Substitutions in an antibody Fv against a DivIVA domain-containing protein

A surface that mixes charged and greasy side chains poses a chemical problem: a binder must cover the hydrocarbon while compensating the polar groups it strips of water. The site here, on a DivIVA domain-containing protein from Bifidobacterium bifidum, presents that mixture across helices and loops. Structures and binding outcomes alike come from computation, with designs compared by an interface score and nothing measured.

Target: MMTDMITSIQLDETPLRQSPQTKPGDRYRQQDVDTLLRLASFSLDHPNEKLALTAREIRTWGIPTTIYGYDKDEIDDLLDRIATTLEQLQSNGEETEAGR

Starting Fv: VH: EVQLVESGGGLVKPGGSLRLSCAASGFNLQFDLMHWVRQAPGKGLEWVSSIFELKGLIYYADSVKGRFTISRDNSGNSLFLQMNSLRVEDTAVYYCARQGFESKSSRDNDEIINWGQGTLVTVSS VL: QSVLTQTPSASGTPGQRVTISCSGSRSLIGSSDVYWFQQFPGAAPQLLIYRNDRRASGVPARFSGSKSDTSASLAISGLRSEDEAHYYCAALDNETLSLVFGGGTKVTVL

Backbone model:
């Protein structure tokens, strides 16, 4: 509650474990999550570069579900923290190019 | 387990066209930065083109702009290079390369750059 | 515009240390991670070093990388005959998403 922000180091150190689904659609495929989190980790360090993700891209990311994978609720919460952080970092950075 | 396999090379006359393919497996290429890189006989590596499909980013070396087009197929995991108006100096082995994003996390040990085996394009009269 | 410069050759006897240099602009080498590739005759390049100083999977500890703002180095300690190859540095140009290569260094084992 005190912070919605996350750093790339905190993201990279977040422990994630796979487990069997308990109901259809409650597990994300590991490789797709790992791909998104690599892009997100890069974006947190380089928020204003061409390759950086936006909060919108993260929130609309379609992650395939599977029978053995990462917990959907845990990943959704993590992605929301990342998206919120990127909104703030990218808003602050926009002013540098336009103004002096 | 990442694999990249190029195909479509061959002998073509100046002014001709070829279409190169790169079949990818072990990853979804739309989420990585993908490159075409070439190497003329006895020469070094030269970047040709890149695509980051997620963001709609496509770039070309000045030497190939307007002649080459990078793309991917909609239904598969393949990358293409359409080469038009070929010149003798385009003679090279063409490689497909994947550049993934690094993570500081130990859970992600994957290699950042993977290469295919290459396909030879010879442009000769 | 973006250029990486390598010396064209280096040599040593078995057991020696060989160092290969790669120079470029601060906006390229200073701002981007440097990669090193090993290429044997007739084969595709293989990743040797990424993130300036990290060895790729399976690369022996005798290979090491380092970087400053305008220069990167690859060192091969305990040189062996199987190290005879071409070595290329590379860095991503973040403006053009081009993977800029150095001209390559041929390492000869005497």
């Amino acid at each position: 509650m005190m912070t919605d922000m996350i750093t790339s180091i905190q993201l990279d150190e977040t422990p994630l474990r796979q487990s069997p689904q308990t109901k259809p659609g409650d597990r994300y495929r590991q490789q797709d999550v790992d791909t998104l989190l690599r892009l997100a980790s890069f974006s947190l360090d380089h928020p204003n570069e061409k390759l950086a993700l936006t909060a919108r891209e993260i929130r609309t990311w379609g992650i395939p579900t599977t029978i053995y994978g990462y917990d959907k609720d845990e990943i959704d919460d993590l992605l929301d923290r990342i998206a919120t952080t990127l909104e703030q970092l990218q808003s602050n950075g926009e002013e540098t190019e336009a103004g002096r | 387990e990442v694999q990249l396999v190029e195909s479509g090379g061959g002998l073509v006359k100046p002014g001709g066209s070829l279409r190169l393919s790169c079949a990818a497996s072990g990853f979804n290429l739309q989420f990585d930065l993908m490159h075409w890189v070439r190497q003329a006989p006895g020469k070094g590596l030269e970047w040709v083109s890149s695509i980051f499909e997620l963001k709609g980013l496509i770039y070309y070396a000045d030497s190939v702009k307007g002649r080459f087009t990078i793309s991917r197929d909609n239904s598969g995991n393949s990358l293409f290079l359409q080469m038009n108006s070929l010149r003798v100096e385009d003679t090279a082995v063409y490689y497909c390369a994947r550049q993934g994003f690094e993570s500081k996390s130990s859970r992600d040990n994957d290699e950042i750059i993977n290469w295919g085996q290459g396909t030879l394009v010879t442009v000769s009269s | 515009q973006s250029v990486l410069t390598q010396t064209p050759s280096a040599s040593g006897t078995p057991g020696q240390r060989v160092t290969i240099s790669c120079s470029g602009s601060r906006s390229l080498i200073g701002s981007s991670d440097v990669y090193w590739f090993q290429q044997f005759p007739g084969a595709a390049p293989q990743l040797l070093i990424y993130r300036n100083d990290r060895r790729a999977s399976g690369v022996p500890a005798r290979f090491s990388g380092s970087k400053s703002d305008t220069s990167a180095s690859l060192a091969i300690s305990g040189l062996r005959s199987e190290d005879e190859a071409h070595y290329y540095c590379a860095a991503l140009d973040n403006e053009t998403l081009s993977l800029v290569f150095g001209g390559g260094t041929k390492v000869t084992v005497l």

Numbering is sequential along each chain. Antibody residues carry the prefix VH or VL; all others belong to the target. Each round modifies the incumbent, the best design so far, which is initially the starting Fv.

Round 1. VH Lys55Asn replaces a CDR-H2 lysine that forms a salt bridge with Glu57 and a hydrogen bond to the Ala52 backbone. The variant ranks far worse and is dropped. No reliable binding arrangement emerges, probably because asparagine lacks both the reach and the charge to serve these partners.

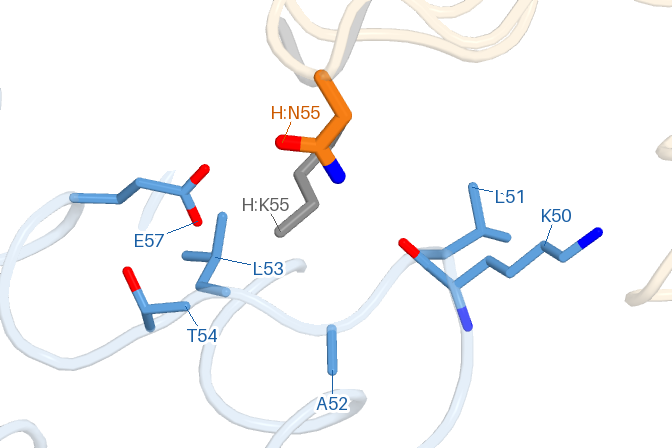
VH Lys55Asn, overlaid on the earlier pose near Ala52 and Glu57, with the old side chain gray, the new orange and target residues blue. Throughout, dashed lines are the polar contacts of just the one model drawn; some don't hold up in repeat predictions, and the text doesn't count them.

Round 2. VH Leu57Ile alters a CDR-H2 residue resting against Lys50. Computed binding is essentially unchanged, and leucine stays. Isoleucine makes the same contact, suggesting that either branching pattern will do.

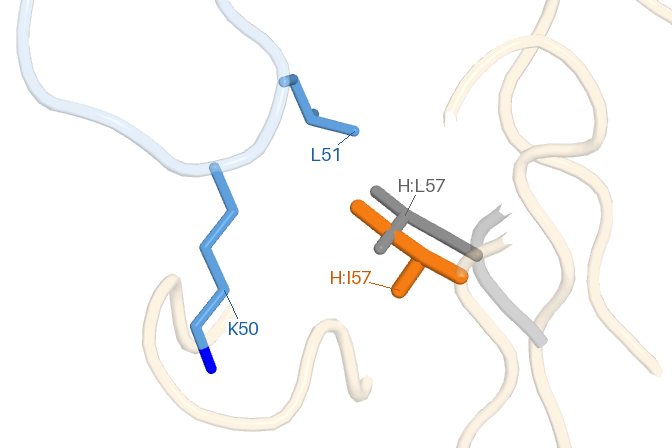
VH Leu57Ile beside Lys50 and Leu51.

Round 3. VH Leu54Val/Lys55Asn/Lys104Arg changes a leucine lying against Trp61, the lysine paired with Glu57, and a CDR-H3 lysine that contacts Asp12 and pairs with Asp45. The combination is far inferior by the score and is discarded. Its placement on the target is uncertain. VH Lys55Asn alone has that effect, so the other substitutions cannot be judged.

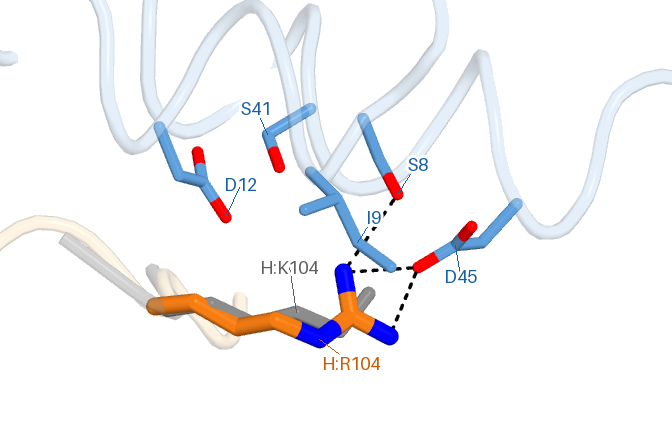
VH Lys104Arg with Asp12, Ser41 and Asp45.

Round 4. VH Arg98Tyr removes a CDR-H3 positive charge close to the likewise positive Arg38. Computed binding goes down, so arginine remains. The tyrosine finds no lasting partner on the target, while VL Glu95 gains a salt bridge with Lys50. These contacts do not explain the loss; the arginine may support the loop's shape.

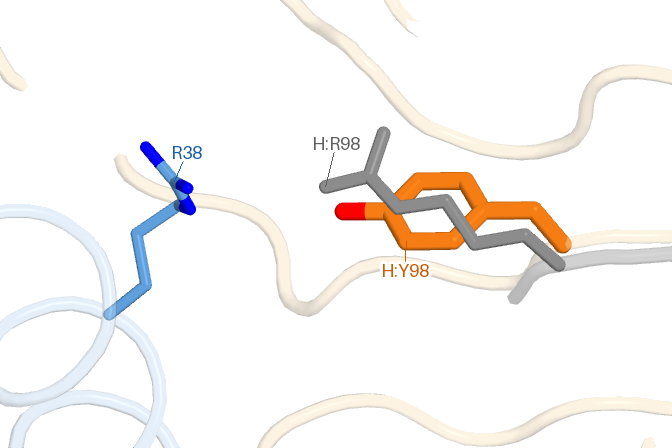
VH Arg98Tyr near Arg38.

Round 5. VH Arg107Gln replaces a CDR-H3 hydrogen-bond donor to the Asp12 backbone. The variant ranks about level and is not adopted. Glutamine has no persistent target contact, and the links from VH Ser103 to Asp12, VH Asp108 to Arg38 and VL Asn94 to Glu49 also disappear. Such polar contacts may add little when water can stand in for them.

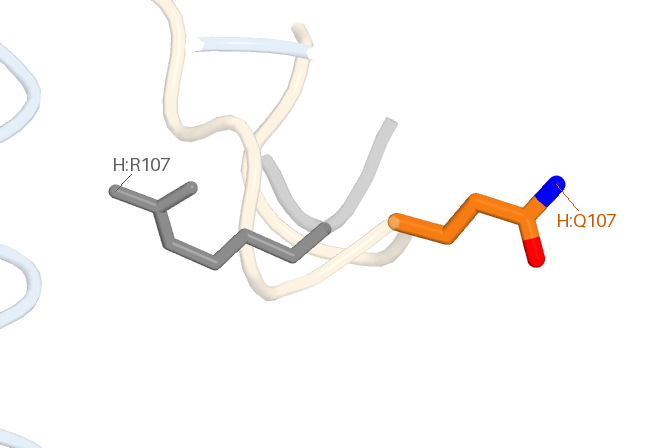
VH Arg107Gln, with the old binder overlaid on the new pose and no target residue near enough to draw.

Round 6. VH Phe31Gln exchanges a CDR-H1 ring, seated against Thr35 and Trp61, for an amide. It is inferior by the score and is set aside. Glutamine reaches Thr35 but loses Trp61; elsewhere, VH Lys104 stops packing against Asp12 and VL Asn94 loses its bond to Glu49. A flexible polar chain is probably a poor partner for the indole.

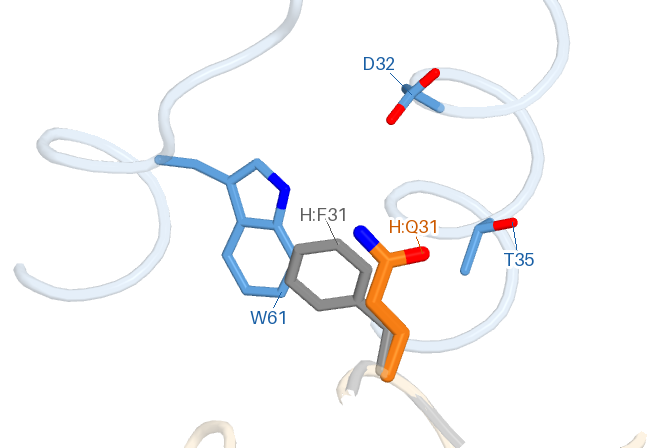
VH Phe31Gln among target Asp32, Thr35 and Trp61.

Round 7. VH Phe31Trp enlarges the same ring beside Thr35 and Trp61. The variant ranks worse, leaving the incumbent in place. Tryptophan retains both contacts and adds one to target Asp32. Taken with glutamine, this suggests that the position needs a ring, but one of limited size.

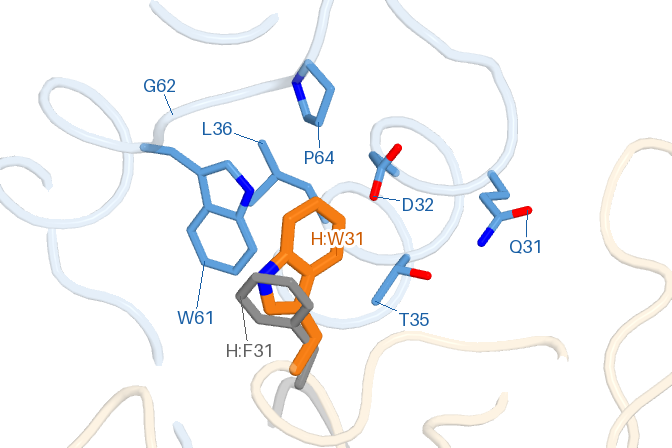
VH Phe31Trp with target Asp32, Thr35 and Trp61.

Round 8. VH Phe31Tyr/Phe101Ile/Glu102Val changes that ring again, along with two CDR-H3 residues: a phenylalanine covering Arg38, Leu39, Phe42 and Leu51, and a glutamate grazing Arg38. Computed binding goes up, and this becomes the incumbent. VH Tyr31 keeps Thr35 and Trp61. VH Ile101 covers Leu39, Phe42 and Leu51 while its backbone hydrogen-bonds to Arg38, against which VH Val102 packs. VH Asp32 gains a salt bridge with Arg38 and VH Ser103 a hydrogen bond to Ser41, though VH Lys104 and VH Ser105 give up contacts with Asp12. The loop may settle more snugly around Arg38, but no single substitution can be credited.

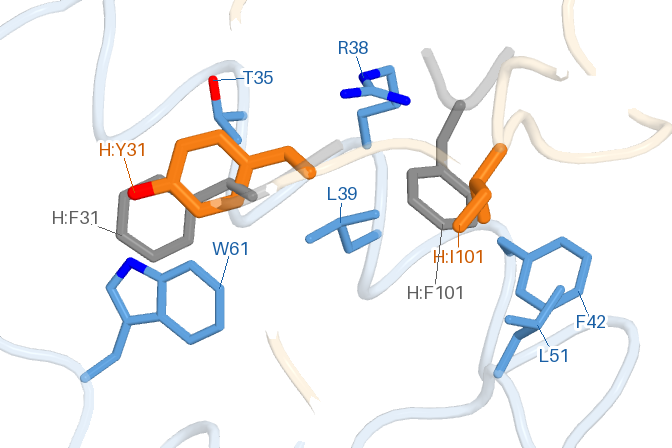
VH Phe101Ile and VH Phe31Tyr with Thr35, Arg38, Leu39, Phe42, Leu51 and Trp61.

Round 9. VH Gly100Arg adds a long cationic side chain where CDR-H3 only brushes Arg38. The variant is superior by the score and takes over as incumbent. The new arginine lies against Arg38, and VH Arg98 is no longer close to that charge. Arginines can stack despite their repulsion, particularly with a carboxylate nearby, so the added packing plausibly outweighs the cost.

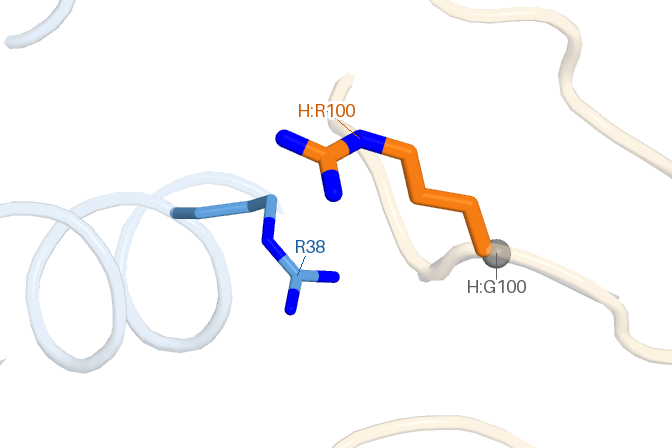
VH Gly100Arg beside Arg38.

Round 10. VH Ser105Thr adds a methyl group to a CDR-H3 residue that now touches Ile9 and hydrogen-bonds to Asp12. Computed binding holds steady, and serine is retained. Threonine preserves both interactions, presumably because the hydroxyl does the same job.

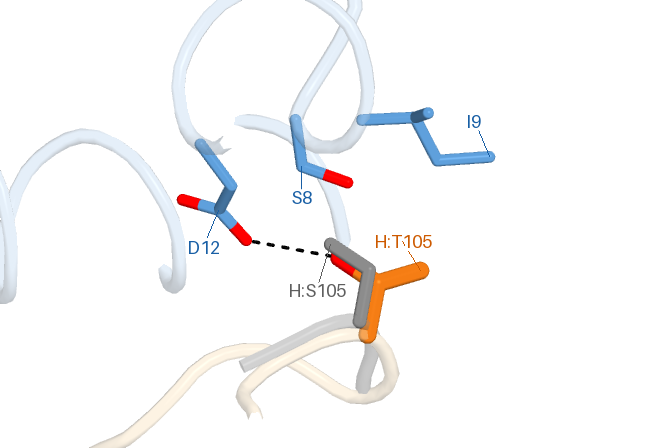
VH Ser105Thr with Ile9 and Asp12.

Round 11. VH Leu57Lys/Lys104Ile and VL Asn94Ser are made together. The original residues, respectively, pack against Lys50, contact Asp45, and hydrogen-bond to Glu49 from CDR-L3. The variant ranks worse and is not kept. VH Ile104 maintains the packing and backbone hydrogen bond to Asp45, but VH Lys57 only skims Lys50, as VL Ser94 does Glu49 and Lys50. Looser contact with this target loop may be responsible, despite new salt bridges from VH Arg107 to Glu13 and VL Glu95 to Lys50.

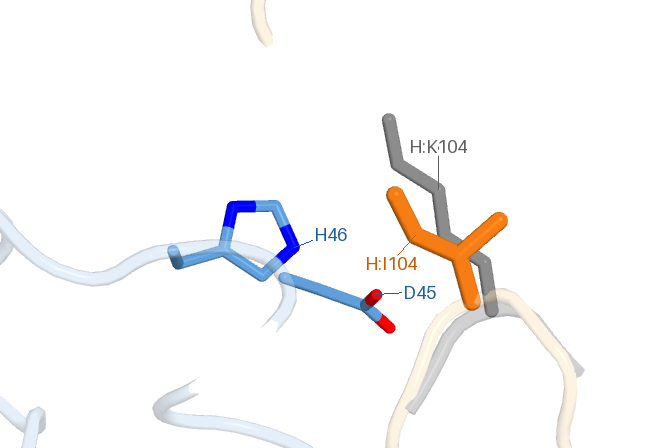
VH Lys104Ile beside Asp45 and His46.

Round 12. VH Phe52Tyr/Ile101Thr/Ser106Asp alters a CDR-H2 ring on Leu51, the isoleucine spanning Leu39, Phe42 and Leu51, and a serine at the fringe of Asp12. Computed binding goes down; the incumbent stands. VH Tyr52 and VH Asp106 roughly reproduce the old contacts. VH Thr101 hydrogen-bonds to Arg38 and touches Phe42 but loses both leucines, and packing by VH Lys55, VH Leu57 and VH Val102 diminishes. Reduced hydrophobic coverage is a likely cause, though the substitutions are not separated.

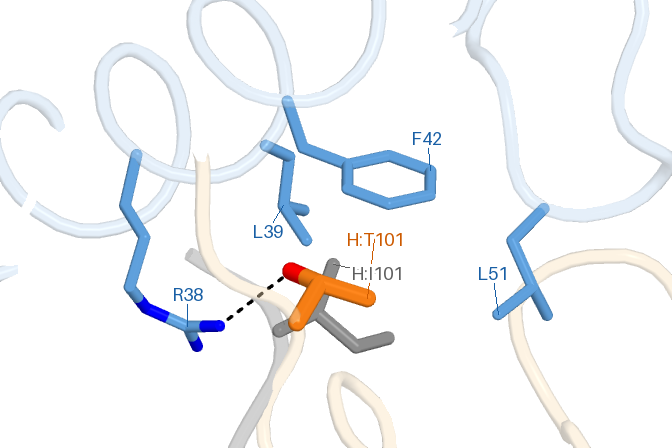
VH Ile101Thr with Arg38, Leu39, Phe42 and Leu51.

Round 13. VH Arg107Leu replaces an arginine that by now has no stable target contact. The two designs are comparable by the score, so arginine stays. Leucine is equally unengaged, although VH Lys104 picks up His46. As with glutamine, the side chain here seems to matter little.

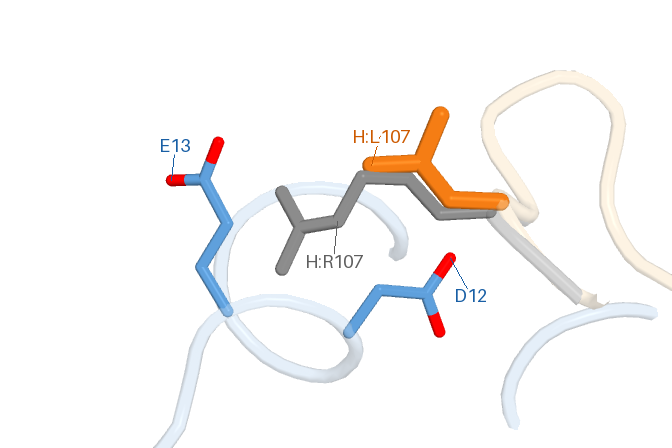
VH Arg107Leu near Asp12 and Glu13.

Round 14. VH Tyr59Ser shortens a CDR-H2 residue that initially hydrogen-bonds to Lys50 but in the incumbent scarcely meets it. The ranking hardly moves, and tyrosine is kept. Serine makes no regular contact, and VH Ile101 loses Leu51. The ring appears peripheral.

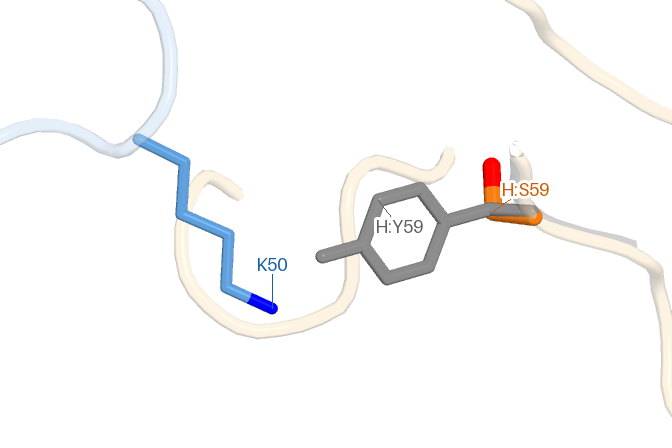
VH Tyr59Ser near Lys50.

Round 15. VH Lys55Arg/Arg100Asp and VL Leu97Met change the lysine engaging Leu51, Ala52 and Glu57, the arginine against Arg38, and a CDR-L3 leucine on Leu51. Computed binding goes down sharply, and the variant is discarded. No dependable complex is predicted, even though aspartate could in principle complement Arg38. Every variant lacking VH Lys55 shares this fate, hinting that charge alone is insufficient there, but either accompanying substitution could be responsible.

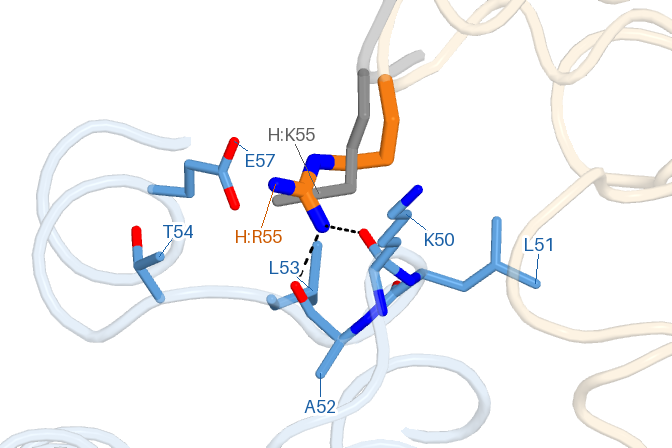
VH Lys55Arg with Leu51, Ala52 and Glu57.

Round 16. VH Asp32Ile/Val102Glu/Ser105Arg replaces the aspartate paired with Arg38, the valine packed against it, and the serine contacting Ile9 and Asp12. The result is far inferior by the score, and the incumbent remains. VH Ile32 makes no sustained contact, and VH Arg105 merely lies against Asp12. VH Glu102 and VH Asp108 form salt bridges with Arg38, yet VH Ile101 loses its backbone bond to it, VH Ser103 its bond to Asp12, and VH Tyr31 its contact with Thr35. New ion pairs apparently cannot make up for the disturbed fit.

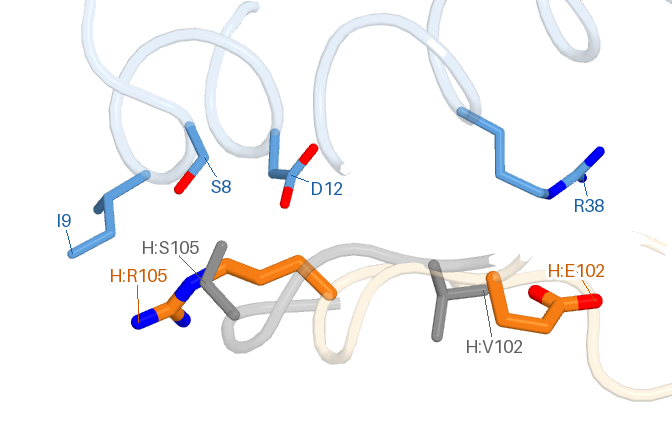
VH Ser105Arg and VH Val102Glu with Ile9, Asp12 and Arg38.

The best design overall is the incumbent from round 9, carrying VH Phe31Tyr/Gly100Arg/Phe101Ile/Glu102Val. It ranks far better than the starting Fv, and its interface is predicted with confidence.

Final Fv: VH: EVQLVESGGGLVKPGGSLRLSCAASGFNLQYDLMHWVRQAPGKGLEWVSSIFELKGLIYYADSVKGRFTISRDNSGNSLFLQMNSLRVEDTAVYYCARQRIVSKSSRDNDEIINWGQGTLVTVSS VL: QSVLTQTPSASGTPGQRVTISCSGSRSLIGSSDVYWFQQFPGAAPQLLIYRNDRRASGVPARFSGSKSDTSASLAISGLRSEDEAHYYCAALDNETLSLVFGGGTKVTVL

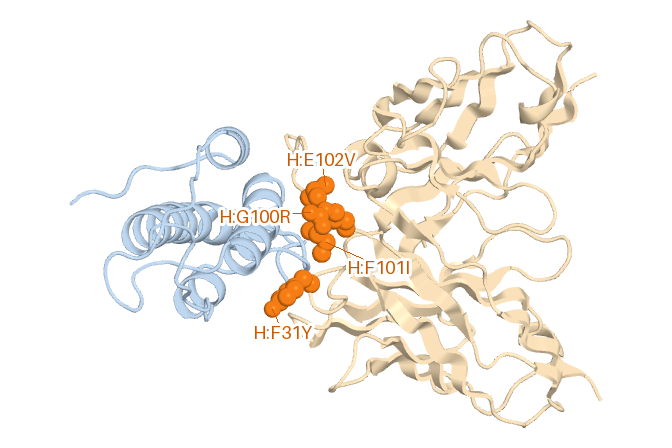
The whole final complex, with the target pale blue, the binder pale orange and side chains differing from the start as orange spheres.

For this target, the predictions favor lysine at VH 55, reaching Glu57 and the Ala52 backbone, and a six-membered aromatic ring at VH 31 against Thr35 and Trp61. They favor a hydrophobic residue at VH 101 over Leu39, Phe42 and Leu51, with VH Phe52 and VL Leu97 also covering Leu51. Arg38 is best enclosed by VH Asp32, VH Arg100, VH Val102 and the backbone of VH Ile101, although only VH Arg100 is tested alone. At the edges, serine or threonine suits VH 105 and leucine or isoleucine suits VH 57, while VH 59 and VH 107 tolerate the changes tried.

The predictions disfavor shortening VH Lys55, placing glutamine or tryptophan at VH 31, and exchanging VH Arg98 for tyrosine. On evidence from combined substitutions only, they also argue against a polar residue at VH 101 and against giving up close packing around Arg38 for additional salt bridges.